A Nanobody Against a Helix-Turn-Helix Protein

The starting design is a nanobody that sets its CDR2 and CDR3 loops against a helix-turn-helix protein from Posidoniimonas corsicana. All structures and binding effects here are computed, and however believable, none has been measured.

Target: MAREAEMDEQEAAFADKVRQLMQEQGKSQIELGEQMGVSQSAISNMLSRKCRPQRRTIDRAAEALGVPPTDLWPSYCSDDDSE

Starting nanobody: QVQLQESGGGLVQAGGSLRLSCAASGSTSSIKAMGWYRQAPGKEREFVAGINRVGSTLYADSVKGRFTISRDNAKNTVYLQMNSLKPEDTAVYYCAVLDEGVRFYLLRNAEAAAYWGQGTQVTVSS

Backbone model:
Amino acid sequence: MAREAEMDEQEAAFADKVRQLMQEQGKSQIELGEQMGVSQSAISNMLSRKCRPQRRTIDRAAEALGVPPTDLWPSYCSDDDSE
Amino acid sequence: QVQLQESGGGLVQAGGSLRLSCAASGSTSSIKAMGWYRQAPGKEREFVAGINRVGSTLYADSVKGRFTISRDNAKNTVYLQMNSLKPEDTAVYYCAVLDEGVRFYLLRNAEAAAYWGQGTQVTVSS
């Protein structure tokens, strides 16, 4: 219960923060996709889904948007458990 | 090692424009990102703008909307187009690089840069 609510909060916050940074930077989904090495539709799915982003996704988004990974995923750790 | 050569500085009237260039040579495959910094007399060196390998950009708030950084990947060269110049922009402008393995957002911190150019003077007169 508490763990699921915490993950839902981070998942929603991830998508909201990415959208916020894109708006601030005037960056389209196509442009973000090019910078992350994925299609525009992958970006659309990432922003519309309520699931935990992969560590690689968090890293690539942080690099493309020019922010620390913890701005996108507050519990981010470089030794994070990968699936 | 990486060598950086800045060019394009000079004297310009307020409201004018300049375009700076920074050409990188040497071990350029290890460059994560390139950036511009500036240092006015009696002040600390401050971040101006940066660009990474995939074209993402960073700007200091003081230059957003006036300066544009760009990159020619084929020439390992970055450019800084400086428009609407103000006397407060007067400084020595330095090019610098981040090595692979350093996160791009850290370019905002001059201490993260691995290699520096010699600098080019920009003077904006009233």

Numbering is sequential along each chain, with no antibody scheme. The nanobody gathers around a target helix bearing D59, E63 and A64, and the following loop, G66 to P68. CDR2 also reaches the target's Q35, CDR3 extends to its P69 and Y76, and CDR1 offers a salt bridge to E63. Each round mutates the nanobody, starting from the running best.

1. Nanobody L58, in CDR2, rests against the target's G66. What happens with L58H? The mutation is predicted to be severely damaging, and no reliable binding pose emerges. Glycine leaves its backbone exposed, and a nonpolar side chain probably covers it better than a polar ring.

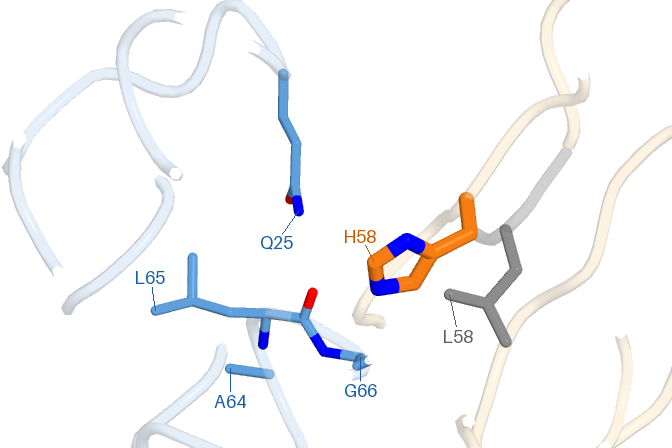
L58H beside target A64, L65 and G66, with the old side chain gray, the new one orange and target residues blue. These views use one predicted model apiece and draw its polar contacts as dashes; the text follows the consensus of the predictions, so the two can differ.

2. In CDR2, S56 hydrogen-bonds to target Q35 and the backbone of A64, and also packs against A64. How does S56G fare? The calculation strongly disfavors it and cannot place the nanobody with confidence. Removing the side chain may leave a gap and loosen the loop.

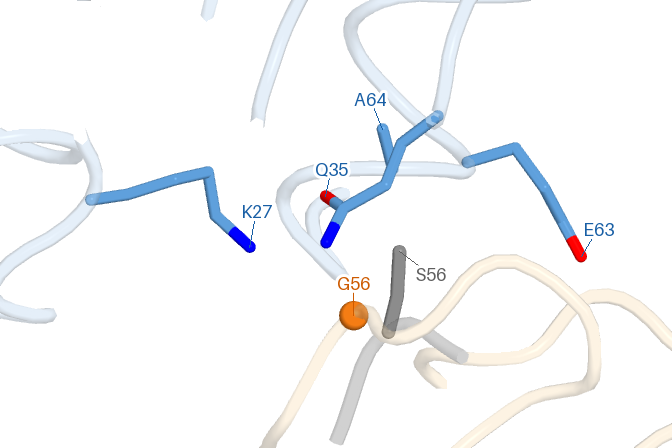
S56G near target Q35 and A64.

3. F104, in CDR3, lies against target G66 while its backbone hydrogen-bonds to E63. What if F104L accompanies S56D, at the serine touching Q35 and A64? The pair is predicted to be very damaging, leaving the pose uncertain. Aspartate near the acidic E63 could be costly, as could losing the ring, but the effects cannot be separated.

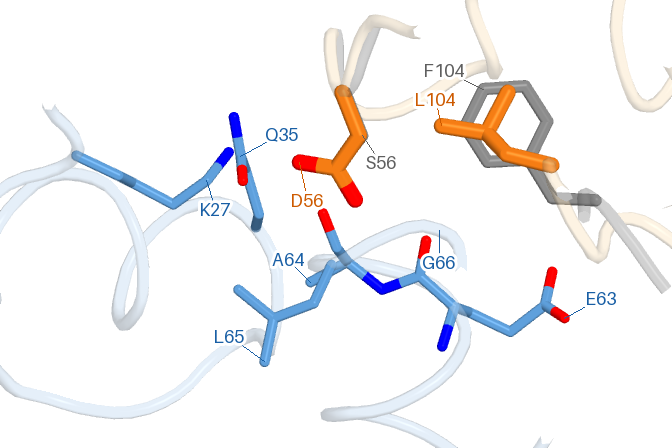
S56D and F104L, overlaid on the earlier pose, with target Q35, E63, A64 and G66.

4. Nanobody K32 forms the salt bridge to target E63. R103 pairs with target D59, packs against P69 and hydrogen-bonds to Y76, while its neighbors E100 and G101 make no lasting contact. What comes of K32R, E100S, G101R and R103W together? They are heavily disfavored by the calculation, with no dependable pose. Tryptophan cannot form a salt bridge with D59, which makes it one suspect among several.

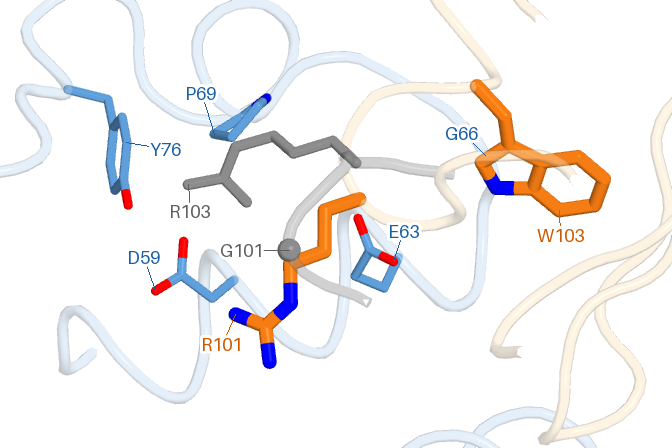
R103W and G101R, overlaid on the earlier pose, with target D59, P69 and Y76.

5. N52, in CDR2, hydrogen-bonds to the backbone of target E63, and Y105, in CDR3, lies on V67 and P68. What about N52I with Y105F? This combination is predicted to be highly damaging, and its placement is unresolved. Isoleucine cannot supply asparagine's hydrogen bond, though tyrosine's lost hydroxyl may also matter.

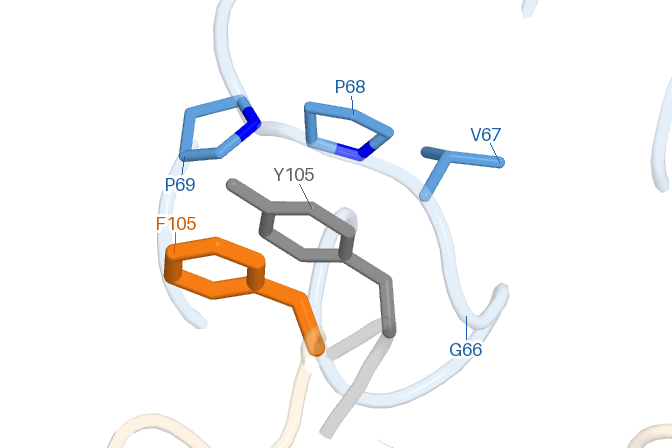
Y105F, overlaid on the earlier pose, with target V67 and P68.

6. Return to L58, lying on target G66. Does its isomer, introduced by L58I, make a difference? The mutation is predicted to be advantageous and joins the running best. Isoleucine touches the same glycine, so the contacts do not explain the gain; its shape may simply fit better.

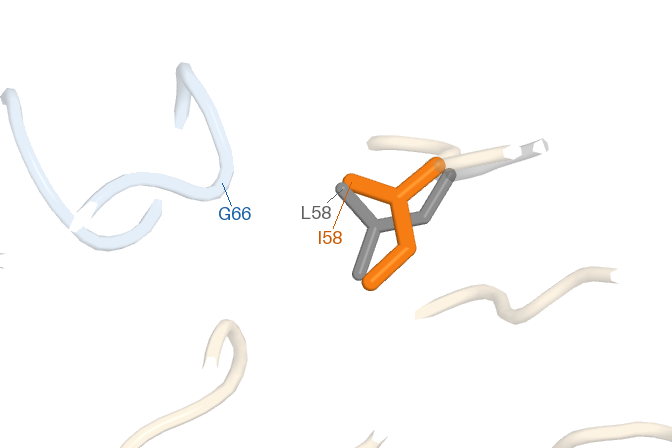
L58I against target G66.

7. Nanobody G55 grazes target Q35, and S56 touches Q35 and A64. R103 holds D59, P69 and Y76, now near the like charge of target R55, and Y105 covers V67 and P68. Where do G55L, S56G, R103K and Y105P lead? The calculation strongly disfavors them and finds no convincing pose. S56G was costly alone, and proline may distort CDR3.

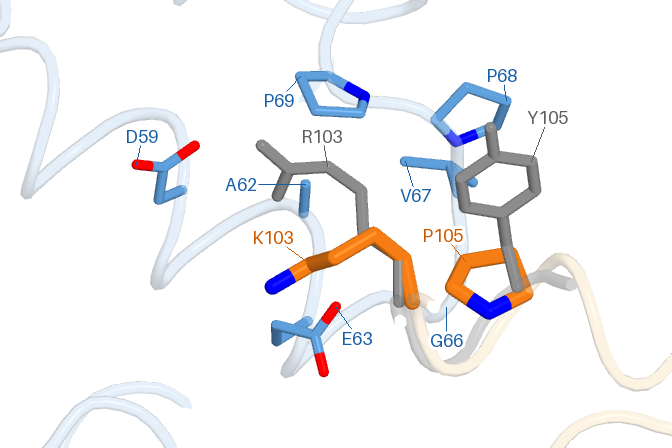
R103K and Y105P, overlaid on the earlier pose, with target D59, V67, P68 and P69.

8. V54 packs against target Q35, I58 and F104 against G66, and R103 pairs with D59. What follows from V54S, I58H, R103F and F104H? The set is predicted to be severely damaging, and the docking becomes unreliable. Nonpolar contacts turn polar and a salt bridge is forfeited, so several causes are plausible.

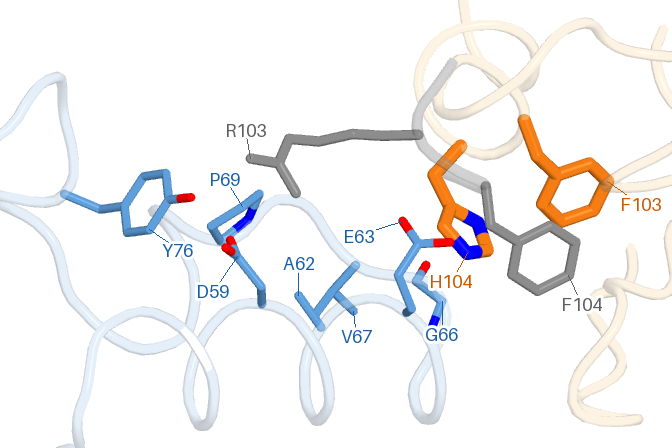
R103F and F104H, overlaid on the earlier pose, with target D59, E63 and G66.

9. I58 sits on target G66. What does I58T, which keeps the branch near the backbone, do? It is sharply disfavored by the calculation, and no trustworthy pose remains. Branching is apparently not enough: with leucine, isoleucine, histidine and threonine compared, this site seems to want a sizable nonpolar side chain.

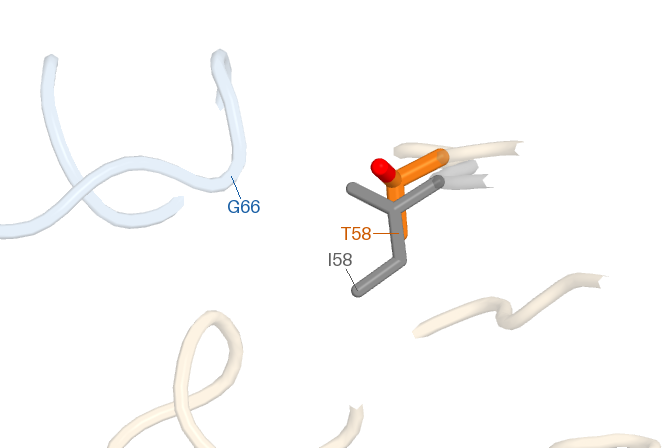
I58T beside target G66.

10. S56 meets target Q35 and A64, R103 meets D59, P69 and Y76, and F104 and Y105 span E63 to P68. How do S56F, R103M, F104H and Y105M fare together? They are predicted to be very damaging, with the nanobody's position left in doubt. Phenylalanine may crowd A64 and methionine offers D59 no charge, though neither is tested alone.

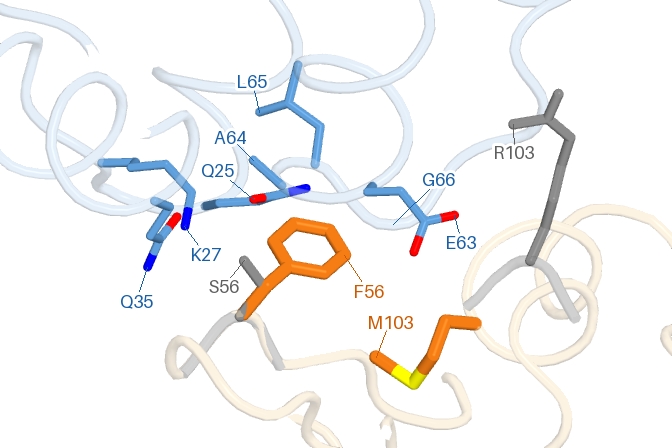
R103M and S56F, overlaid on the earlier pose, with target Q35, E63 and A64.

11. Y105 rests its ring on target V67 and P68. What is the effect of Y105I alone? The calculation disfavors it by a wide margin and settles on no firm pose. Aromatic rings often stack well on proline, which a short branched chain probably cannot imitate.

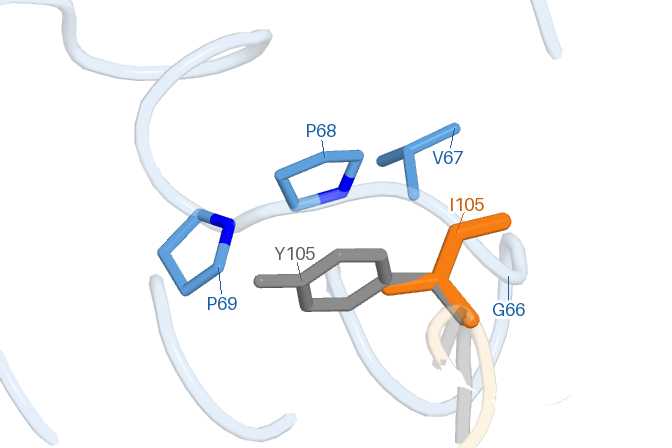
Y105I near target V67 and P68.

12. And Y105K, which trades the ring on target V67 and P68 for a long, charged chain? This is predicted to be highly damaging, and the complex cannot be modelled confidently. Flexible lysine likely makes a poor cover for that nonpolar patch.

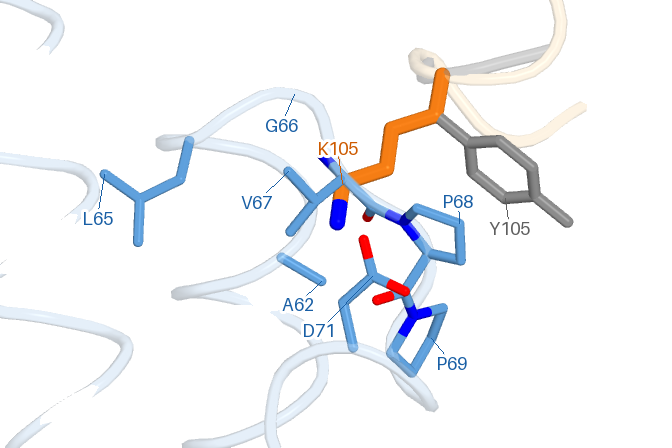
Y105K with target V67, P68 and D71.

13. F104 touches target E63 and G66, next to Y105 on V67 and P68. What happens with F104Y and Y105N? Both together are strongly disfavored by the calculation, yielding no credible pose. Losing the ring at 105 could suffice, so the added hydroxyl at 104 cannot be judged.

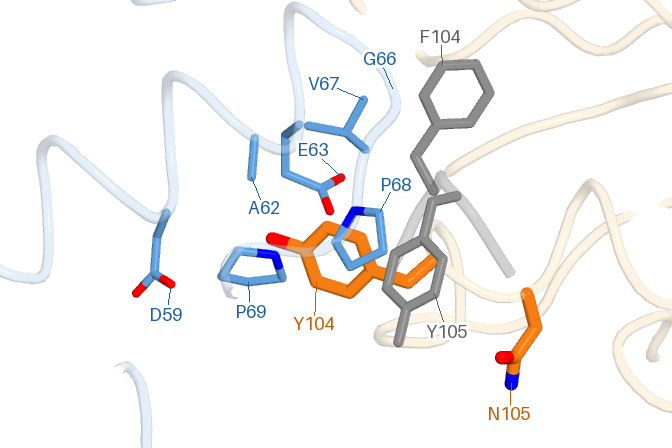
F104Y and Y105N, overlaid on the earlier pose, with target G66, V67 and P68.

14. R108, in CDR3, hydrogen-bonds to the backbone of target G66. Suppose R108Y comes with S56D, R103Q and F104S, at the residues facing A64, D59 and G66: what then? The predicted effect is severely damaging, and the binding mode is unclear. Removing positive charges and adding a negative one probably suits this acidic surface badly, and the ring at 104 goes too.

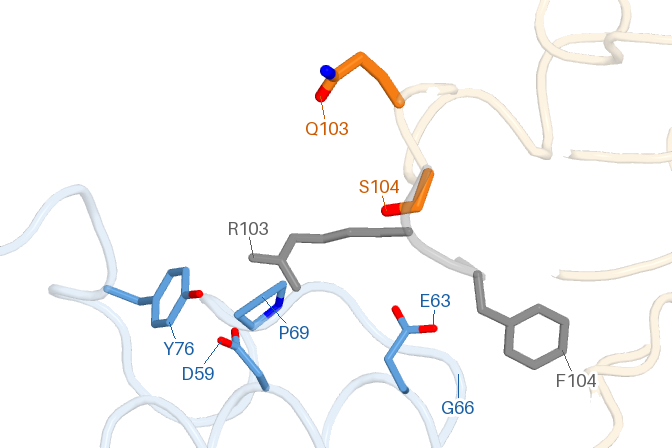
R103Q and F104S, overlaid on the earlier pose, with target D59, E63 and G66.

15. Y105 still covers target V67 and P68. How does leucine compare, in Y105L? The calculation heavily disfavors it, again without a secure pose. Taken with isoleucine and lysine, this suggests the patch needs a broad, flat ring more than a merely greasy chain.

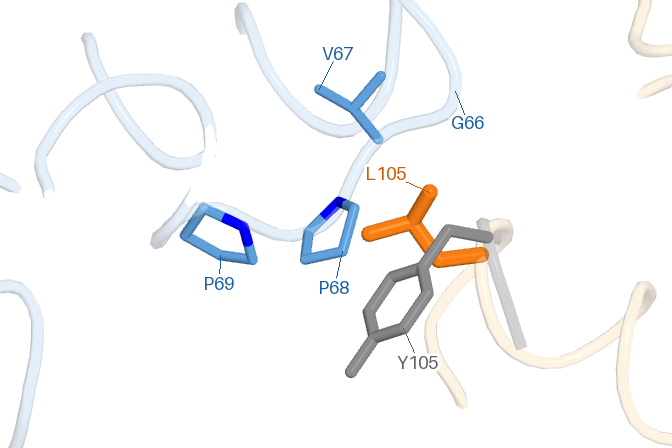
Y105L near target V67 and P68.

16. K32 makes its salt bridge with target E63, and G55 only brushes Q35. What do K32G and G55L bring? The pair is favored by the calculation, and both are carried forward. G32 has no steady target contact and L55 still just skims Q35, so the contacts leave the gain unexplained. The salt bridge appears dispensable here, but neither mutation can be credited alone.

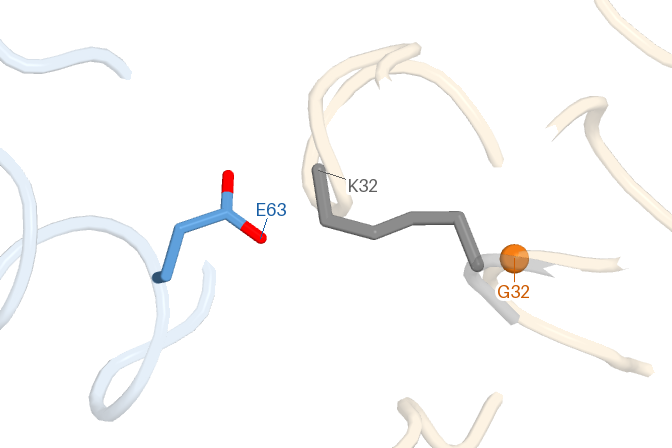
K32G beside target E63.

17. S56 hydrogen-bonds to target Q35 and A64, while E100, N109 and A112 in CDR3 have no regular target partners. What results from S56A, E100S, N109Y and A112S? The set is predicted to be advantageous and becomes the running best. A56 keeps the packing against A64 without the hydrogen bonds, the other new residues make no steady contact, and R108 loses its bond to G66. The contacts do not account for the gain, though comparison with glycine hints that filling the space at 56 matters more than hydrogen bonding.

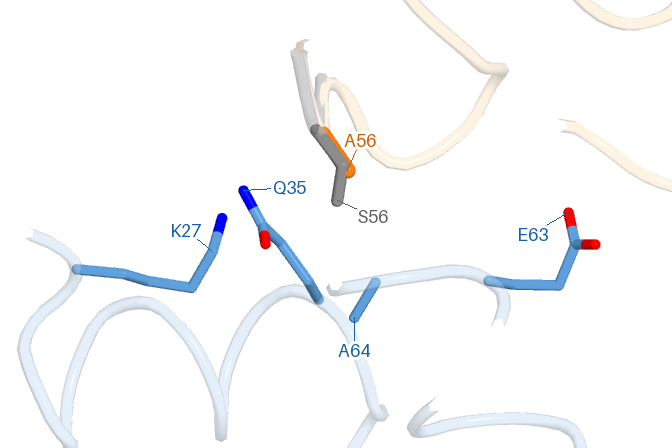
S56A near target Q35 and A64.

18. R103 pairs with target D59, packs against P69 and Y76, and hydrogen-bonds to Y76; Y105 lies on V67 and P68. What of the conservative pair R103K and Y105F? It is predicted to be damaging, and the running best stands. K103 retains only P69, whereas F105 keeps V67 and P68 and adds P69. The likelier cost is therefore arginine's longer reach and branched charged tip, although the mutations are not separated.

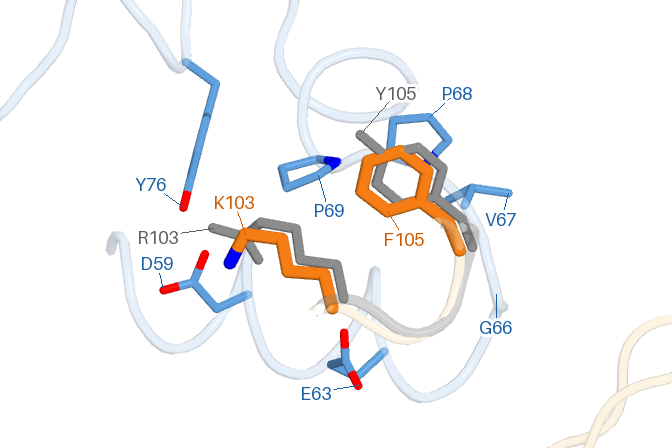
R103K and Y105F with target D59, V67, P68, P69 and Y76.

The best design overall comes from round 17 and carries K32G, G55L, S56A, L58I, E100S, N109Y and A112S. The calculation favors it over the start by a large margin and models its interface confidently.

Final nanobody: QVQLQESGGGLVQAGGSLRLSCAASGSTSSIGAMGWYRQAPGKEREFVAGINRVLATIYADSVKGRFTISRDNAKNTVYLQMNSLKPEDTAVYYCAVLDSGVRFYLLRYAESAAYWGQGTQVTVSS

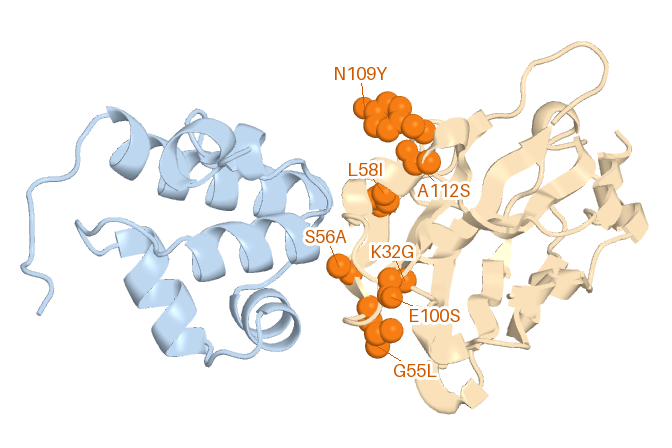
The final complex, with the target pale blue, the nanobody pale orange and side chains that differ from the start as orange spheres.

What does this target want from a binder? The predictions favor nonpolar cover along its A64 to P68 stretch: a small side chain at nanobody position 56 against A64, isoleucine at 58 over G66, and an aromatic ring at 105 on V67 and P68. They also favor keeping R103 for the target's D59, P69 and Y76, F104 for E63 and G66, N52 for the E63 backbone and V54 for Q35, though these were only ever changed in combinations. The K32 salt bridge and the hydrogen bonds from S56 and R108 appear expendable. The predictions argue against polar residues at 58, glycine at 56 and nonaromatic residues at 105, and more tentatively against bulk or negative charge at 56 and any replacement of R103.